Mutating a nanobody against a bacterial TraR/DksA zinc finger protein

The target was a bacterial TraR/DksA C4-type zinc finger protein.

Target sequence: MPLKKKDLKRFRDLLEEKKAALLQNAQRTLHEDMALDSADLPDEMDLASSEYLQSFTFRLRGREKTFLKKIDHALAKLDGGSFGVCEECSEEISLKRLDARPETALCIRCKEDQEKVEKAYG

Starting nanobody sequence: QVQLVESGGGVVQAGGSLRLSCAASGSISTILIMAWYRQAPGNVRRLVAAILSGGSGPNYEDSVRGRFTISRDNAENTVSLQMNSLKPEDTAIYYCNVAFLSPTSNTVEQSWGQGTQVTVSS

The two are predicted to dock like this:
């Protein structure tokens, strides 16, 4: 069953929320690490260059960067009208799966097949 | 390739206001941060304000807090800086900056605008 307009808005809001939460958590972790390194607060030197922002972005782990790219890919599919369609088999991705993982590009079956292939050659 | 175009600079009397705008175009992948920097003659380029993707967590240099407001329009990939209660000390070239994930890797890349002059006369 095709997704309704209100479902697409809901998934867009959910994806934007996930992205914001991840970036906000990375910012908080950076500030906490700076306090533990005996710098109680960022000073003007930390804000006077791009070093603070680069430190923030470099604290993002590879898995988090990959997750952000998946989120943006899903947002682009919302804009282009292909959201909720499996990229491997072209079948609809279940609403239940999209509710849990709105960033997914594959239905559960194709995802399981991909994982089997990866393990066999890994 | 990301291109940034700043606008809104000019000459204004002390106590006045200006609004800077920066539009991002090109092959934009995952944007992490949009920011404004400034460089006064003889000084290094310094962060003025930054905003995370999704609009949360604006950070400001202490000297502009309460006077400047950074905002972002996600739909247009535009960041703005509303500058109120301008002082001669705010005279500088203002640069737009975007930090984003490379589309082909998990490296963070930055793009800079050419800069826009803001001159505050007493």

All structures and changes in binding described here were predicted, not measured.

Round 1 mutated Ser56 to Gly in the nanobody's CDR2 (numbering is sequential along each chain). The serine had no stable contact with the target. Once Gly56 was in the sequence, predicted affinity was higher. The glycine made no contact either, but nanobody Asn59 gained a hydrogen bond to the backbone of target Leu47, while nanobody Leu32 lost its packing on target Thr57. A more flexible loop may have settled better against the target. This variant became the parent, the design on which further mutations were made and judged.

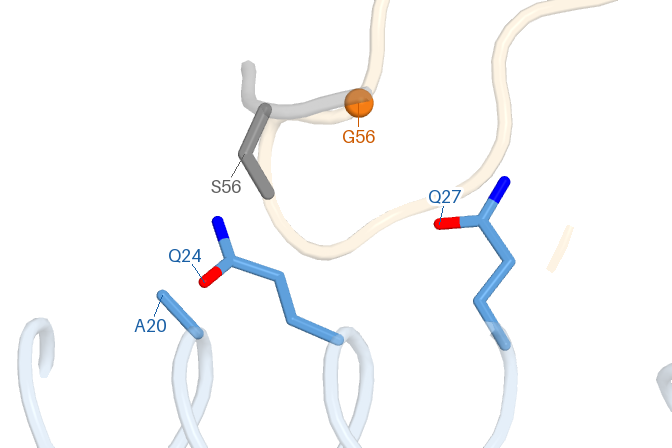
Ser56 to Gly, with the old side chain in gray, the new residue in orange, and target Ala20, Gln24 and Gln27 in blue. Dashes in these pictures mark polar contacts in a single prediction; only those that persist from model to model count as bonds in the text.

Round 2 changed Gln110 to Phe in CDR3, where the glutamine had no lasting hold on the target. After this mutation, the computed affinity was lower. The ring found no partner, and the hydrogen bond from nanobody Asn59 disappeared. In this pose, the mutation probably added hydrophobic surface without burying it. The parent was kept.

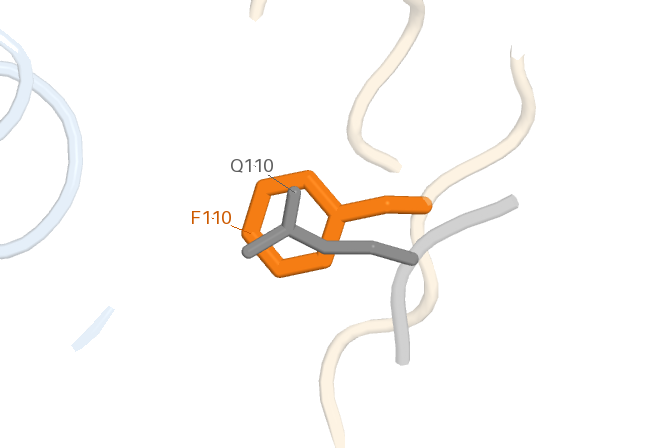
Gln110 to Phe, with no target residue near enough to be drawn.

Round 3 combined Thr30 to Tyr in CDR1 with Val108 to Tyr in CDR3. Thr30 had packed against and hydrogen-bonded to target Asp72, and Val108 had rested on target Thr57. Under these mutations, the modeled interface became far weaker. The nanobody could not be placed reliably, so the new contacts were unknown. Either ring may have crowded a site suited to a small side chain, and both were discarded.

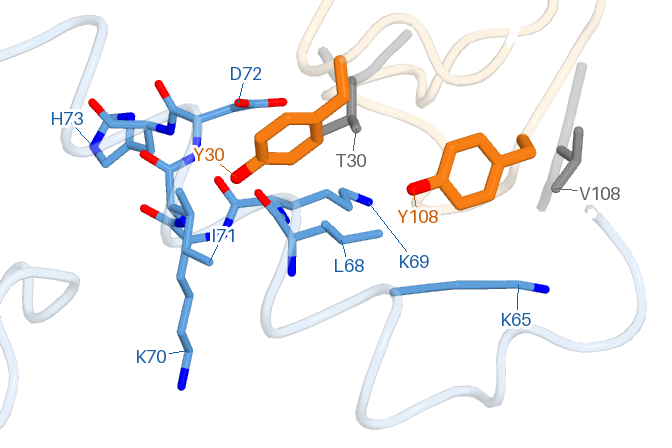
Thr30 to Tyr and Val108 to Tyr, laid onto the parent's pose, with target residues Lys65, Leu68, Lys69 and Asp72 among those drawn.

Round 4 paired Gly56 to Asn in CDR2 with Thr104 to Ile in CDR3. The glycine had no steady partner, and the threonine only grazed target Lys69. When modeled, the pair appeared to impair binding. Asn56 just brushed target Gln24, and Ile104 held nothing. The nanobody lost the Asn59 hydrogen bond and the contacts of Leu101 and Ser102 with target Lys69. Either mutation could have disturbed its loop, and neither was kept.

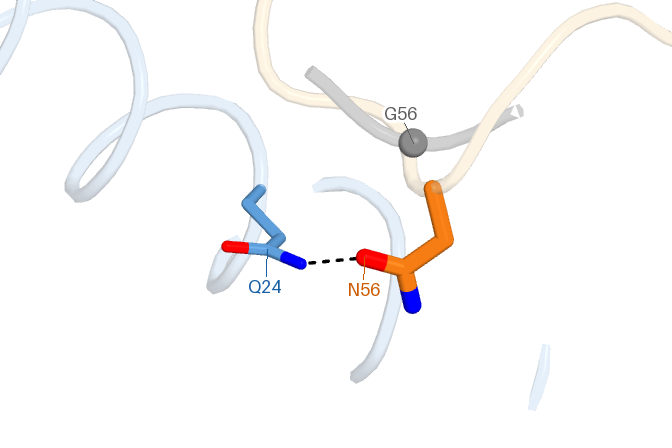
Gly56 to Asn beside target Gln24, with the parent laid onto the new pose.

Round 5 took Ala50 to Gly in CDR2, removing a methyl group that lay against target Leu53. The bottom line on Gly50 was poorer predicted binding. The glycine did not engage the target, and nanobody Asn59 and Asn106 lost hydrogen bonds to the target backbone. The methyl probably supplied a useful bit of hydrophobic packing, so alanine stayed.

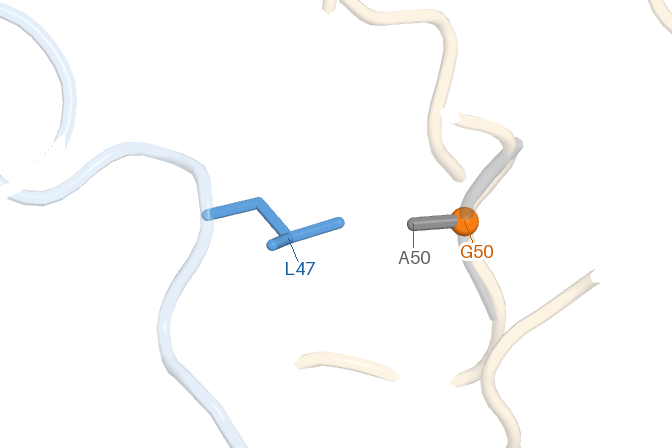
Ala50 to Gly near target Leu47, with the parent laid onto the new pose.

Round 6 made two CDR3 mutations, Pro103 to Asn and Val108 to Phe. The proline had skimmed target Lys69, and the valine had packed against target Thr57. Once both were in the sequence, affinity was predicted to be lower. Asn103 still only skimmed Lys69, while Phe108 reached target Leu53, Phe56 and Leu60 and made a backbone hydrogen bond to Thr57. However, the pose shifted, and nanobody Leu47 and Ala50 came off target Leu53. The ring may have won its contacts at the expense of existing ones, although it was not tested alone. The parent stood.

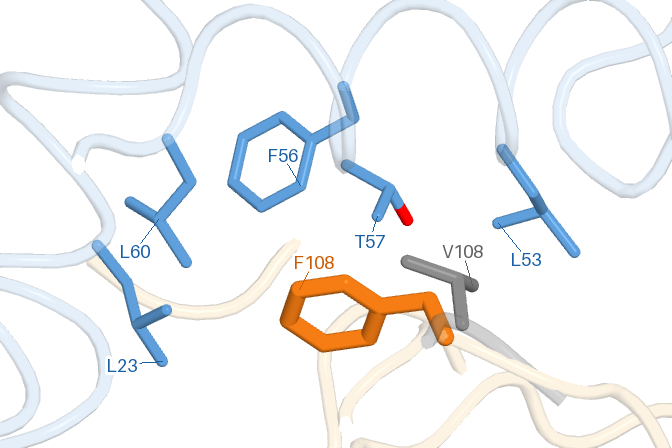
Val108 to Phe among target Leu53, Phe56, Thr57 and Leu60, with the parent laid onto the new pose.

Round 7 mutated Ala50 to Phe, enlarging the side chain that touched target Leu53. After the mutation, the expected affinity was lower. The ring packed against target Leu47, Tyr52 and Leu53, but nanobody Leu52, Gly54 and Asn59 each lost a contact. Its bulk likely displaced the rest of CDR2, and alanine was retained.

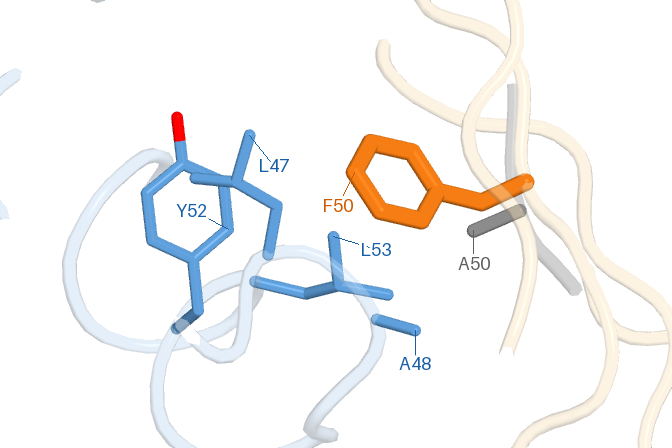
Ala50 to Phe with target Leu47, Ala48, Tyr52 and Leu53.

Round 8 changed Gly54 to Gln in CDR2, where the glycine backbone had hydrogen-bonded to target Gln24. Under this mutation, the interface was predicted to weaken. The glutamine lay against target Ala20 and Leu23 instead, and nanobody Leu52 lost its packing on target Leu53. The long side chain may have nudged the loop out of place. It was not carried forward.

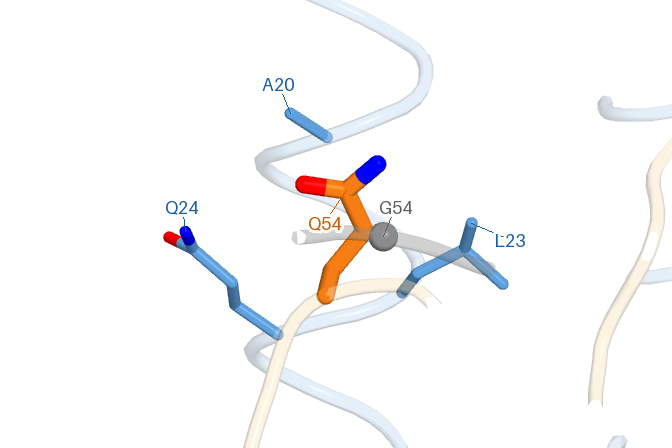
Gly54 to Gln with target Ala20, Leu23 and Gln24.

Round 9 introduced Gly54 to Asp and Gly55 to Glu. Of these CDR2 glycines, only Gly54 had a steady contact, its bond to target Gln24. In the model, the pair appeared to impair binding severely. No trustworthy pose emerged to explain why. Two adjacent negative charges, or the loss of two flexible residues, may have strained the loop. Both mutations were dropped.

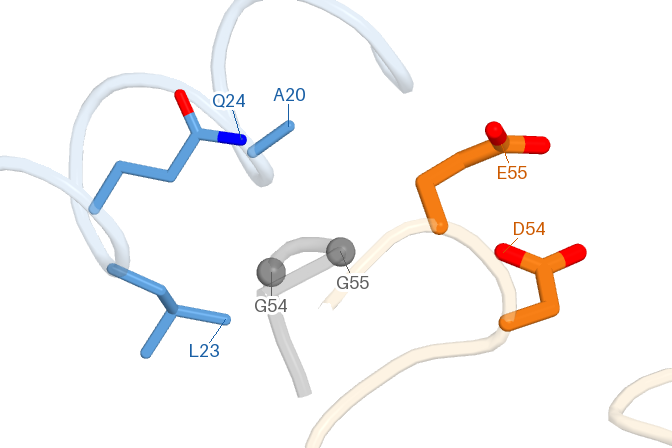
Gly54 to Asp and Gly55 to Glu, laid onto the parent's pose, with target Ala20, Leu23 and Gln24.

Round 10 mutated Leu32 to Tyr in CDR1, where the leucine had packed against target Leu60. The bottom line on Tyr32 was much poorer predicted binding. The complex had no dependable geometry, but a larger ring with a polar tip plausibly fitted badly into a contact between two leucines. Leu32 remained.

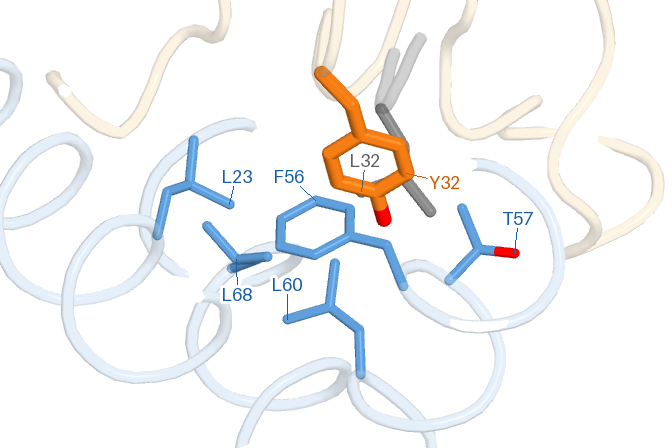
Leu32 to Tyr with target Leu23, Phe56, Thr57, Leu60 and Leu68.

Round 11 changed Leu52 to Phe in CDR2. The leucine had sat against target Leu53 and Phe56. With phenylalanine in its place, computed affinity was far lower. The pose became uncertain, perhaps because a rigid ring could not follow this hydrophobic helix face as leucine did. The parent was unchanged.

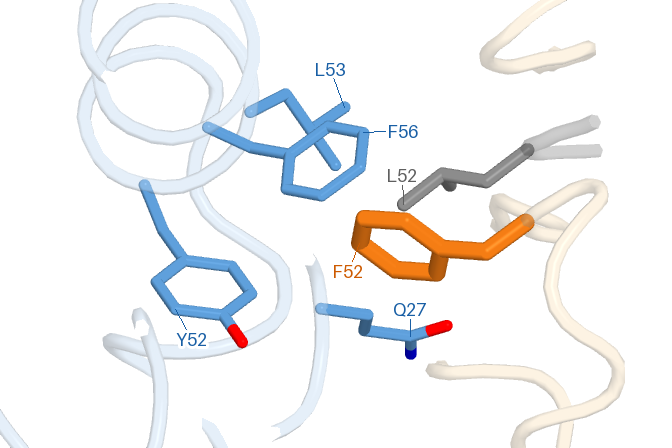
Leu52 to Phe with target Gln27, Tyr52, Leu53 and Phe56.

Round 12 joined Leu52 to Met with Gly54 to Ser, replacing the residue that packed against target Leu53 and Phe56 and the one that bonded to target Gln24. After these mutations, predicted affinity was much lower. No reliable pose was found. The shape of leucine may have mattered, as round 11 suggested, but the serine's share could not be separated. Neither was adopted.

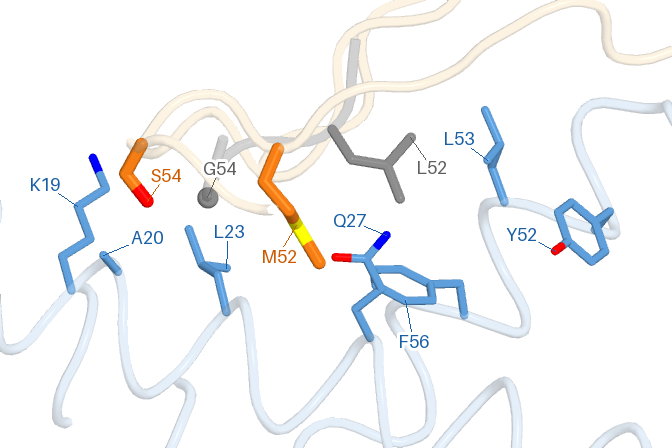
Leu52 to Met and Gly54 to Ser with target residues including Ala20, Leu23, Leu53 and Phe56.

Round 13 mutated Leu101 to Glu in CDR3. The leucine had lain against target Lys65, Leu68 and Lys69. Under this mutation, the modeled interface became far weaker, and the nanobody had no well-defined placement. Nearby lysines can make an acid look attractive, but the leucine was probably using their hydrocarbon stems, together with Leu68, as a nonpolar surface. Leucine was kept.

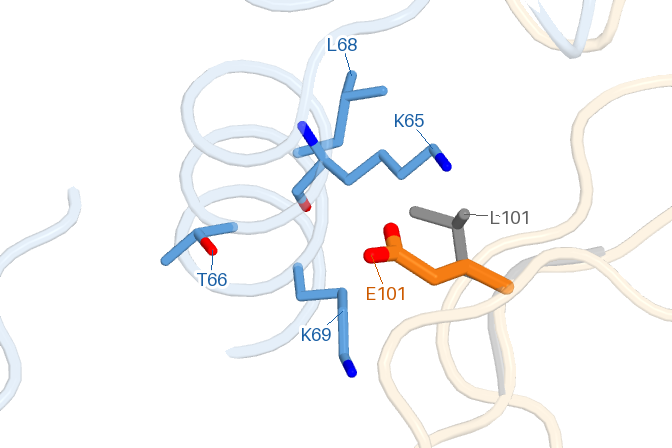
Leu101 to Glu, laid onto the parent's pose, with target Lys65, Thr66, Leu68 and Lys69.

Round 14 combined Gly54 to Thr in CDR2 with Phe100 to His in CDR3. Gly54 had its backbone bond to target Gln24, while Phe100 had no stable contact. When modeled, the pair appeared to enhance binding greatly. Thr54 packed against target Lys19 and Ala20, and His100 did not engage the target. The pose shifted, so that nanobody Leu47 and Ala50 moved from target Leu53 to Tyr52, and nanobody Ala35 met Leu53. A compact, branched threonine may have suited the helix surface, but His100 could have acted indirectly, so neither earned the credit alone. The double mutant became the parent.

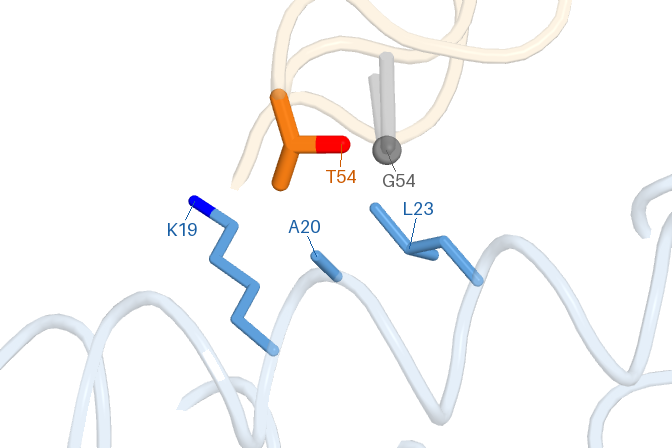
Gly54 to Thr with target Lys19, Ala20 and Leu23.

Round 15 made Leu101 to Glu and Ser102 to Asn in CDR3. Leu101 had packed against target Lys65 and Lys69, and the Ser102 backbone had hydrogen-bonded to Lys69. The bottom line on this pair was poorer predicted binding. Glu101 touched target Leu68 but sat close to Asp72, and Asn102 had no steady partner. The pose moved, and nanobody Thr30 lost its hold on Asp72. Repulsion between the two acids likely contributed, which would also fit round 13. The parent was retained.

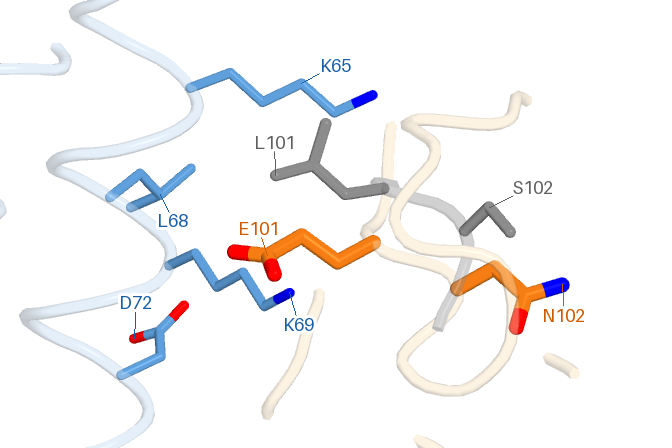
Leu101 to Glu and Ser102 to Asn with target Lys65, Leu68, Lys69 and Asp72.

Round 16 mutated Gln110 to Phe in the current parent, where the glutamine lightly brushed target Ser50, Leu53 and Gln54. Once Phe110 was in the sequence, predicted affinity was higher. The ring packed against target Leu53, Gln54 and Thr57, and nanobody Tyr37 gained contact with target Ser50. The same mutation had been unfavorable in round 2, so the shift in round 14 had probably brought a surface within the ring's reach. The mutation was kept.

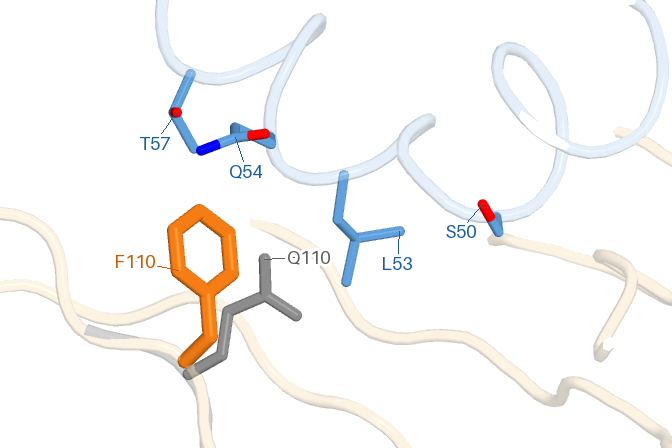
Gln110 to Phe with target Ser50, Leu53, Gln54 and Thr57.

The best design overall carried Gly54 to Thr, Ser56 to Gly, Phe100 to His and Gln110 to Phe. It was predicted to bind far better than the starting nanobody, with a confidently modeled interface.

Final sequence: QVQLVESGGGVVQAGGSLRLSCAASGSISTILIMAWYRQAPGNVRRLVAAILSTGGGPNYEDSVRGRFTISRDNAENTVSLQMNSLKPEDTAIYYCNVAHLSPTSNTVEFSWGQGTQVTVSS

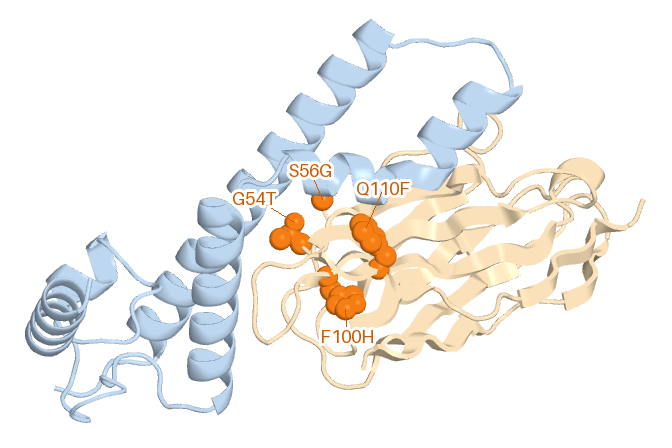
The final complex, with the target in pale blue, the nanobody in pale orange and the side chains that differ from the start as orange spheres.

The predictions favored a binder that covered the target's Tyr52, Leu53, Phe56, Thr57 and Leu60 with closely sized hydrophobic side chains. On the nanobody, that meant leucines at 32, 47 and 52, isoleucine at 33, alanine at 50, valine at 108 and, where the pose let it reach, phenylalanine at 110. Along the target stretch from Gly62 to Asp72, they favored a nonpolar Leu101 on the binder, with hydrogen bonds from its Thr30, Asn106 and CDR3 backbone. In CDR2 they favored glycine at 56 and threonine at 54, the latter tested only alongside His100.

They disfavored aromatic rings at binder positions 32, 50 and 52, removal of the methyl at 50, glutamine at 54, and an acid at 101. Rings at 30 and 108 and acids at 54 and 55 also fared poorly, although these were seen only in double mutants. New contacts alone did not ensure better predicted binding, because larger side chains often gained them while other residues lost theirs.